The target was an endonuclease/exonuclease/phosphatase domain-containing protein from the Terrabacteria group.

Target sequence, possibly a single domain: MKLATYNIWNSSRGFPMREAHMIEQLQKIDADICFLQEVSSDALAQKIKESLGYPYGCFESHIGRVIEVEPWKGTEGLAILSRYPIESVEMMEYAQIVTLSMNHKQITCIHVHLPWDSVIAQEQTIIKLIRKVEYIPSDYQLIVGDFNCGESSSVHHFLKGYRSLNHAEVNRYWTDLAEVAQEFLDRKKRPTLDLSHNPRWKHNVVTDISARVDCIFLKDSFPNEYLRLADFQMFGEEIYDSTQLCASDHYGI

Starting minibinder sequence: MSREEFRELVARQYRELRELKLAAGIDNGSVANEVFMTFFNRWRYAALIRAVELVERYFAIAREVALRYGRGELRPDAELREFARAN

Folding the sequences together gives this model.
Amino acid sequence: MKLATYNIWNSSRGFPMREAHMIEQLQKIDADICFLQEVSSDALAQKIKESLGYPYGCFESHIGRVIEVEPWKGTEGLAILSRYPIESVEMMEYAQIVTLSMNHKQITCIHVHLPWDSVIAQEQTIIKLIRKVEYIPSDYQLIVGDFNCGESSSVHHFLKGYRSLNHAEVNRYWTDLAEVAQEFLDRKKRPTLDLSHNPRWKHNVVTDISARVDCIFLKDSFPNEYLRLADFQMFGEEIYDSTQLCASDHYGI
Amino acid sequence: MSREEFRELVARQYRELRELKLAAGIDNGSVANEVFMTFFNRWRYAALIRAVELVERYFAIAREVALRYGRGELRPDAELREFARAN
């Protein structure tokens, strides 16, 4: 099973050519399940689904998120494209909770696009999402998407068992798969917001450092049967001549 | 080692490390927890790739932190940080 997450950057910059570029990047990865953030509309989600040939998909628009780029104002959302049946979808603030069926196993995915501008909102959201999933019976549980916070953040430390947040603790630890890949699979952790190489950030001085904000976390299933991590890769780094941009202002993983 | 033997090893070690953390009084957010969880998380990562030698190595290190801390050793933050750096 191959999972991909990709913030596809809801902006008119490089449009309409970037649409084809992001589809090309997703086609090259050929993932079994794609988790997409900043999808401008249900229509775009359906177009990507059809272009890539995924039999299953869902899209849910955000409530209350400020969209800076017309005409997508008020319609941006989260999409999942899958080769596996989608059993349920629940939209929450900054997230979807999705249950998929894979070979008679149930997988619960928390698909996140956490707020970029409020650590308090990030913390409150992750606590709410973790509590929700604790009561969903499934064989495996994942958090996937754009966390808008790095590995030194309170959110990451909470998930990994280093600290509590607002008197809450995880009931089982979560694993950042990029850390496993660096430690044991010879795959260095790299920023997904890359100020040094992604042309989108070349003239932006408001961001102080590159950051790895796009992540996949796996919940402990020890001592029960647990998944084995086989590989971990980054994509979307190609700069297209037609736009002088990558397909997005984030890389995918 | 067979897949079933490895699963039983991981099950036993996971339970022991969870119990030792509680028994030692290692508080979330403390430097003691940072050090303990550093090696417990490396143990968890090694388990996810089924690296038997690394599972045993990080089990021993994480267990040593909890046992020594529970006995009243490794209490100054500097000693905890030195332990982490040395291992």

All structures and effects described here were predicted by computation and, though plausible, have not been verified by measurement.

## Trial 1: I49E

The binder mutation I49E, in helix 2, was predicted to impair binding severely. Isoleucine had rested against target F184, whereas the glutamate variant could not be placed reliably on the target. A charged group probably suited this hydrophobic surface poorly. The starting design remained the incumbent.

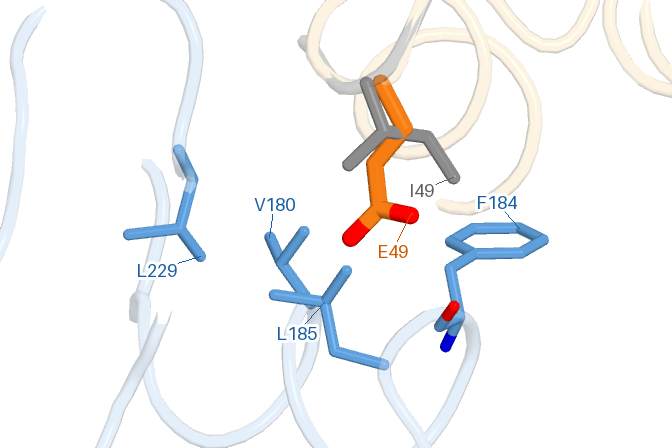
I49E overlaid on the earlier pose, with the old side chain in gray, the new one in orange and target V180, F184, L185 and L229 in blue. Throughout, dashed lines are the polar contacts of just the one model drawn; the discussion ignores those that don't recur across predictions.

## Trial 2: F40R

With F40R, in helix 2, predicted affinity increased greatly. Phenylalanine had packed against target Y173; arginine kept that contact and added a salt bridge to target D220. Its long stem and charged tip apparently suited a site with a ring beside an acid.

Helix 1 contacts also changed. Binder R3 and R7 gained packing against target E225, binder V10 switched from target F222 to Y226, and binder A11 left target P223. Binder Y14 lost its hydrogen bond to D220. F40R was carried forward in the new incumbent.

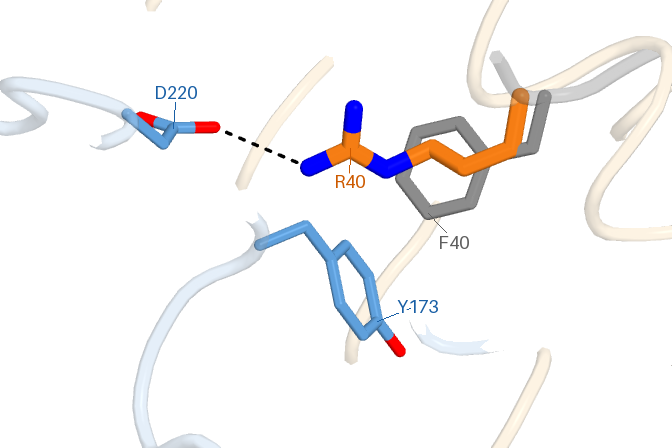
F40R with target Y173 and D220.

## Trial 3: I49F

I49F was far inferior to the incumbent by the score. Phenylalanine lay against target F184 and L185, as the incumbent's isoleucine did, but binder R42 lost its salt bridge to target E183 and binder Y58 lost contact with F184. Hydrophobicity alone seemed insufficient here, and the larger ring may have disturbed the fit of its neighbours.

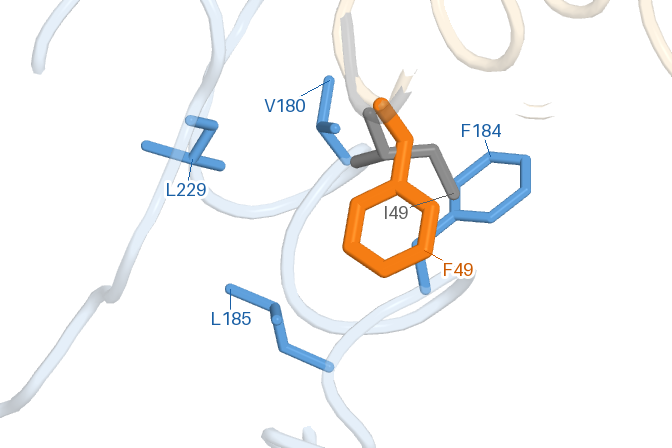
I49F beside target V180, F184, L185 and L229.

## Trial 4: L48S

Predicted binding was reduced by L48S, in helix 2. Leucine had packed against target T175 and Y226 and shared a backbone hydrogen bond with target L229. Serine only grazed target F222, E225 and Y226, and the binder shifted.

In the new pose, binder N28 gained hydrogen bonds to target S164 and binder E34 met target Y162, while helix 1 lost packing against E225 and Y226. Leucine's nonpolar bulk probably helped hold the backbone in position.

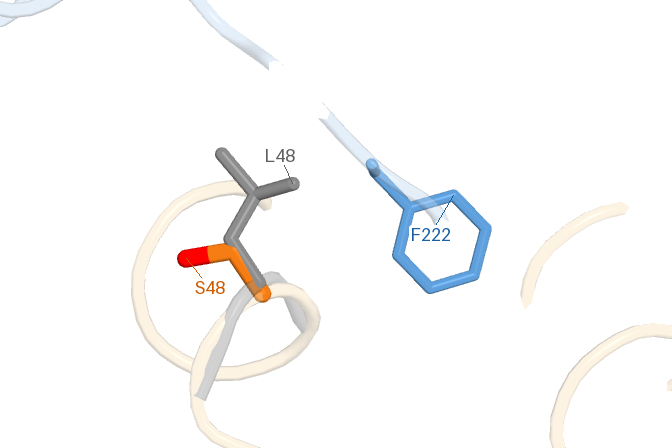
L48S near target F222, with the old binder overlaid on the new pose.

## Trial 5: R7M

R7M, in helix 1, gave much lower predicted affinity. Methionine packed against target E225 just as arginine had, and binder R44 even gained a salt bridge to target D220. Losing a positive charge near E225 may have mattered, but the contacts did not account for so large a drop.

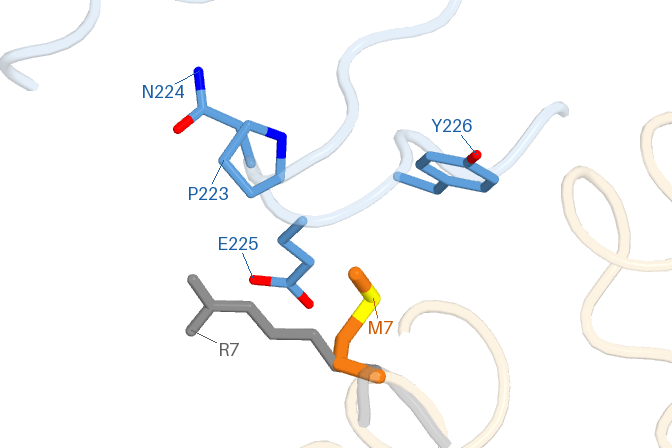
R7M alongside target P223, N224, E225 and Y226.

## Trial 6: N28W

Predicted affinity decreased sharply with N28W, in the loop between helices 1 and 2. Asparagine had leaned on target R163 and hydrogen-bonded to target E169. With tryptophan, no dependable binding pose emerged. The bulky indole probably could not reproduce the fit of a small polar amide.

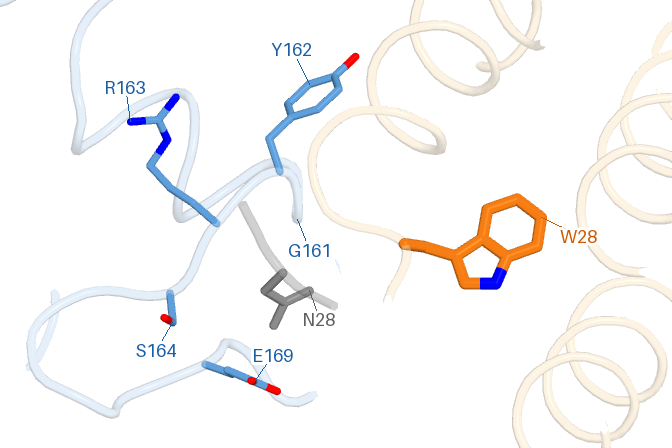
N28W overlaid on the earlier pose, near target Y162, R163, S164 and E169.

## Trial 7: R40M

R40M was predicted to impair binding greatly. Methionine preserved the packing against target Y173 but could not form the salt bridge to target D220. Binder Y14 regained its hydrogen bond to D220 and binder R18 engaged target N171 and Y173, while binder R15 lost its packing against target F222 and binder R50 its bond to the target Y226 backbone. A flexible stem without the charge appeared inadequate.

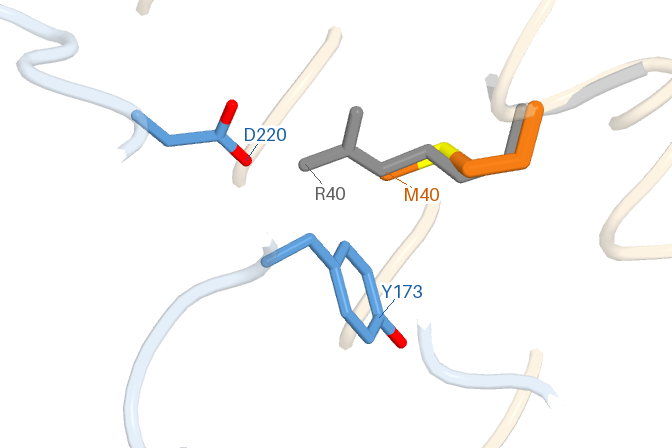
R40M with target Y173 and D220.

## Trial 8: R44A

Predicted binding was improved by R44A, in helix 2. Arginine had hydrogen-bonded to target T175 and the backbone of target W174, and had packed against target D220. Alanine only brushed T175 and D220.

Elsewhere, binder Y14 gained packing against target R172, binder R18 bonded to the target N171 backbone, and binder Y45 met target E183. Removing a large cation one helical turn from R40 may have eased crowding or repulsion, letting the surrounding residues settle. The incumbent became F40R/R44A.

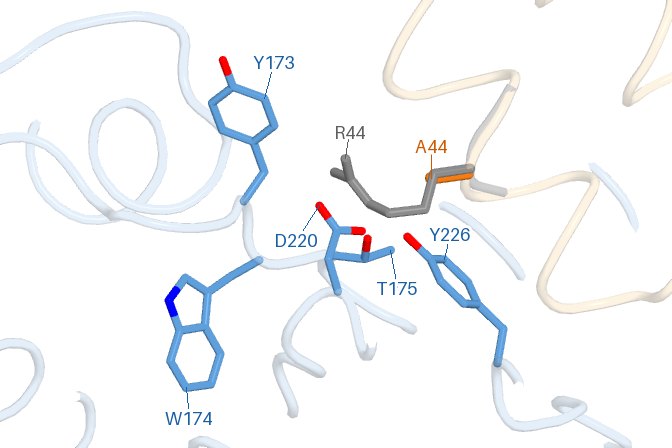
R44A among target Y173, W174, T175, D220 and Y226.

## Trial 9: L48I

L48I left predicted binding essentially unchanged. Like leucine, isoleucine touched target T175 and V180 and kept the backbone hydrogen bond with target L229. It exchanged packing against target Y226 for L177, L218 and L229, while binder R7 and R50 gained packing against target N224 and E225, respectively. The broader contact brought no evident benefit, and the incumbent kept leucine.

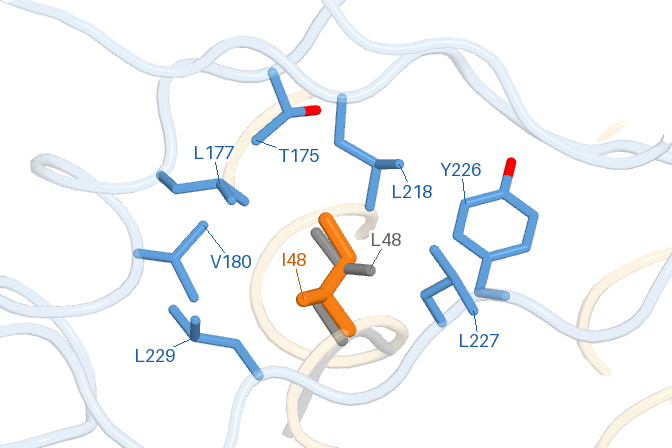
L48I among target T175, L177, V180, L218, Y226 and L229.

## Trial 10: A44N

By the score, A44N was far inferior to the incumbent. Alanine had made only glancing contact with target T175 and D220, yet the asparagine variant had no reliable pose. Size alone could not explain this, since the larger arginine had been accommodated. A short polar side chain may have been unable to reach suitable hydrogen-bond partners, or may have weakened the helix.

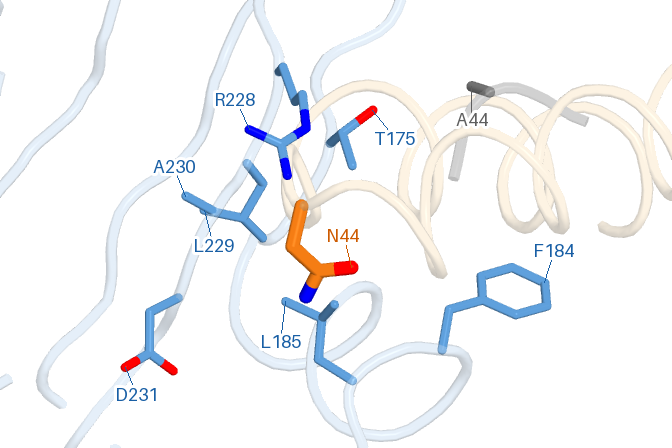
A44N overlaid on the earlier pose, with target residues including T175, F184, R228 and L229.

## Trial 11: A11F

Predicted affinity was much lower with A11F, in helix 1. Alanine had sat against target F222, and phenylalanine reached both F222 and P223. However, binder Y14 lost its packing against target R172, and binder R18 lost its bond to the target N171 backbone. The added bulk may have made local contact at the expense of the fit farther along the helix.

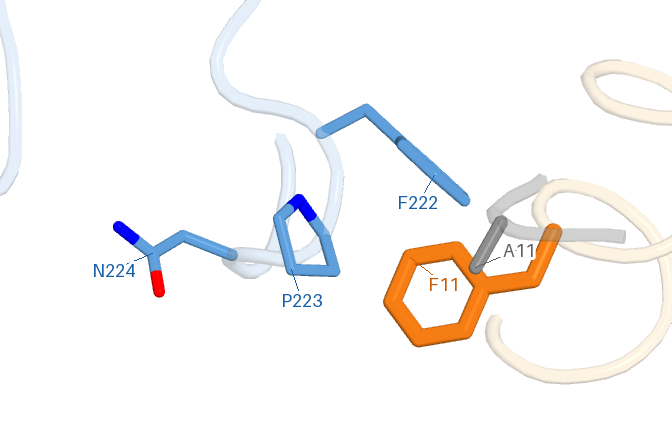
A11F beside target F222, P223 and N224.

## Trial 12: K21E

The charge reversal K21E, in helix 1, strongly reduced predicted binding. Lysine had hydrogen-bonded to target Y173, and the glutamate variant's position on the target was uncertain. The shorter, acidic side chain probably could not replace lysine's reach and hydrogen-donating tip.

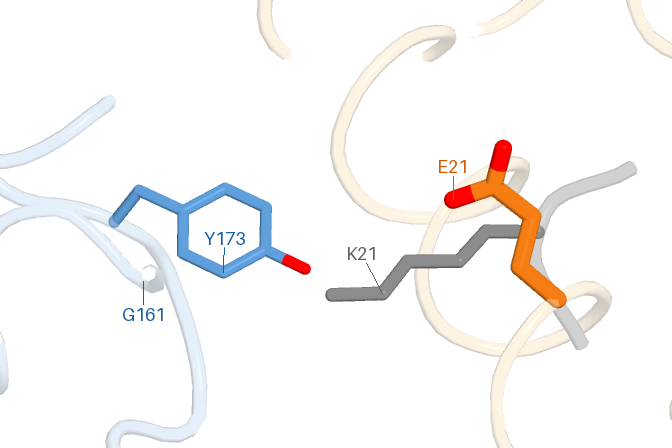
K21E overlaid on the earlier pose, near target G161 and Y173.

## Trial 13: N28Y

The loop mutation N28Y was predicted to impair binding severely. Where asparagine had engaged target R163 and E169, tyrosine yielded no trustworthy complex. Together with N28W, this suggested that large aromatics fit poorly here even when they can donate a hydrogen bond.

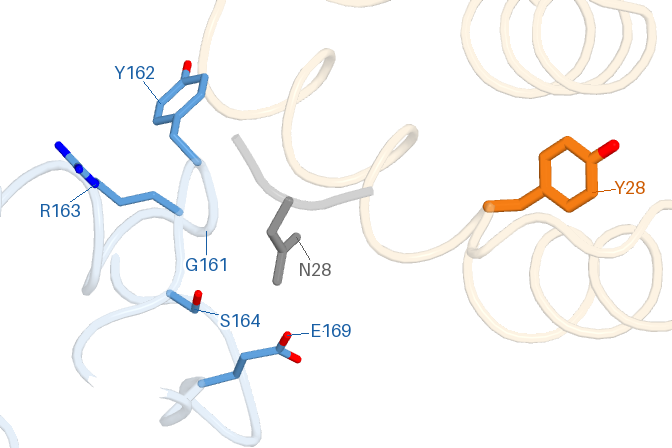
N28Y overlaid on the earlier pose, near target Y162, R163, S164 and E169.

## Trial 14: E34L

With E34L, in helix 2, predicted affinity decreased steeply. Glutamate had scarcely reached target Y162, yet the leucine variant could not be positioned with confidence. The contacts did not explain this result, although a change in the binder's surface charge or local structure was possible.

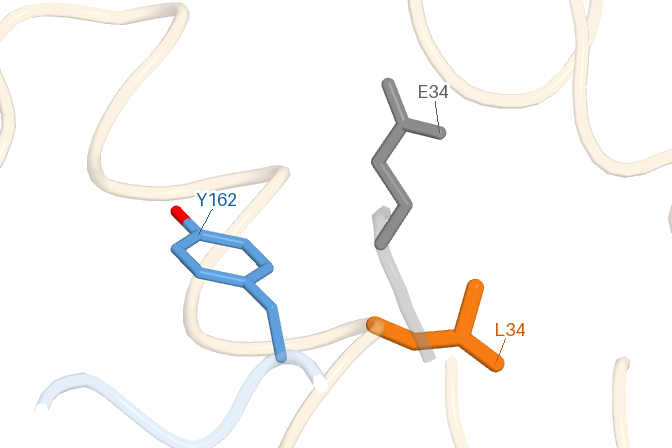
E34L overlaid on the earlier pose, beside target Y162.

## Trial 15: K21Y

K21Y proved far inferior by the score. Lysine had supplied a hydrogen bond to target Y173, while tyrosine left the binding arrangement unresolved. Since both an acid and a neutral aromatic fared badly, lysine's positive charge, its flexible length or both probably mattered.

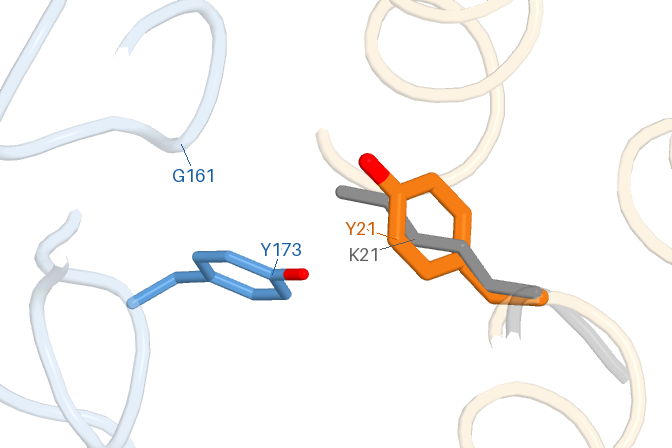
K21Y overlaid on the earlier pose, near target G161 and Y173.

## Trial 16: G29Q

Predicted binding was greatly reduced by the loop mutation G29Q. Glycine had formed a backbone-to-backbone hydrogen bond with target Y162, and no convincing pose was found with glutamine. Lacking a side chain, glycine can approach closely and adopt unusual backbone angles, either of which this contact may have required.

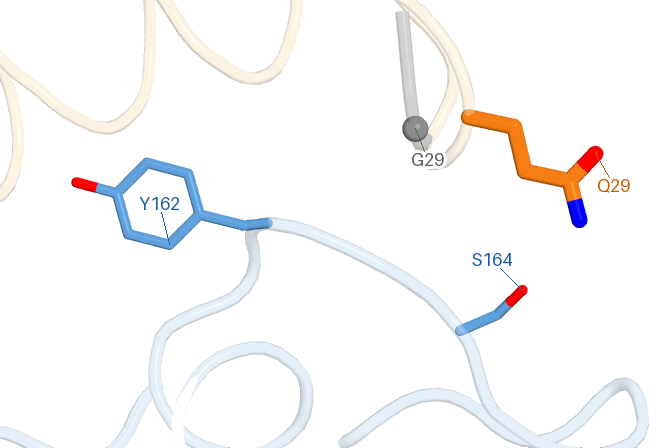
G29Q overlaid on the earlier pose, near target Y162 and S164.

## Trial 17: R40I

R40I gave far lower predicted affinity. Isoleucine still packed against target Y173, but the salt bridge to target D220 disappeared. Binder G29 and N41 also lost their bonds to the target backbone at Y162 and K160, and binder R42 lost its salt bridge to target E183. A new bond from binder R50 to the target L227 backbone did not compensate. As with methionine, nonpolar contact seemed to satisfy only part of this site.

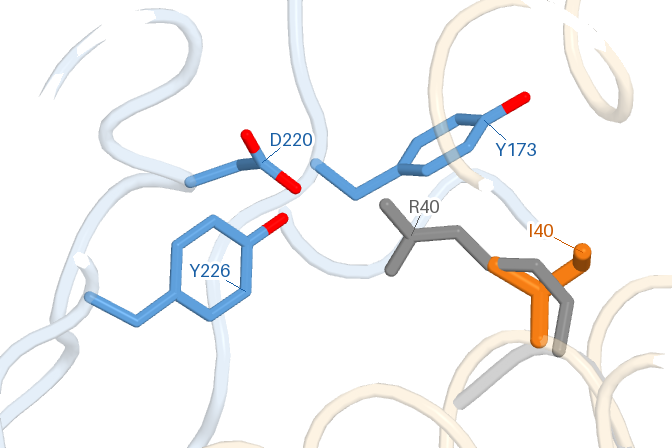
R40I with target Y173, D220 and Y226.

## Trial 18: R40Y

Predicted affinity decreased with R40Y. Tyrosine maintained the packing against target Y173 and replaced the salt bridge to target D220 with a hydrogen bond. Binder N41 switched its hydrogen bond from the target K160 backbone to target Y162. The penalty was milder than for methionine or isoleucine, suggesting that a neutral donor could partly stand in for arginine. The incumbent was retained.

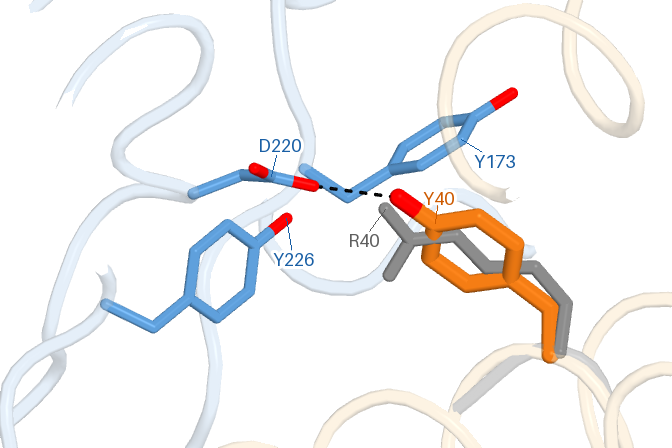
R40Y with target Y173, D220 and Y226.

## The resulting design

The best design overall was F40R/R44A, which was far superior to the starting design by the score and had a confidently predicted interface.

Final sequence: MSREEFRELVARQYRELRELKLAAGIDNGSVANEVFMTFRNRWAYAALIRAVELVERYFAIAREVALRYGRGELRPDAELREFARAN

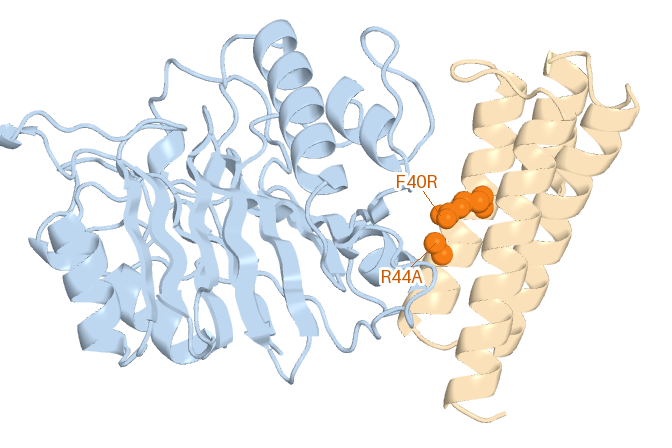
The whole final complex, with the target in pale blue, the binder in pale orange and the side chains changed by F40R/R44A as orange spheres.

## What the target wants from a binder

Around target Y173 and D220, the predictions favored arginine at binder position 40, where it could both pack against the ring and pair with the acid. With R40 present, alanine was preferred at position 44 over arginine and especially asparagine.

Farther along helix 2, they favored branched aliphatic side chains: leucine or isoleucine at 48, against target T175 and V180, and isoleucine at 49, against target F184 and L185. Binder Y45, L54 and Y58 also covered F184, while binder N33, M37 and N41 engaged the target's K160 to Y162 stretch, although none of these was varied.

In helix 1 and the following loop, the predictions favored keeping R7 near target E225, a small A11 against target F222, K21 bonded to target Y173, and the compact N28 and G29 beside target Y162, R163 and E169. They also favored keeping E34 despite its minimal contact.

They disfavored aromatic bulk at binder positions 11, 21, 28 and 49, glutamate at 21 and 49, glutamine at 29, serine at 48, and loss of the positive charge at 7 or 40.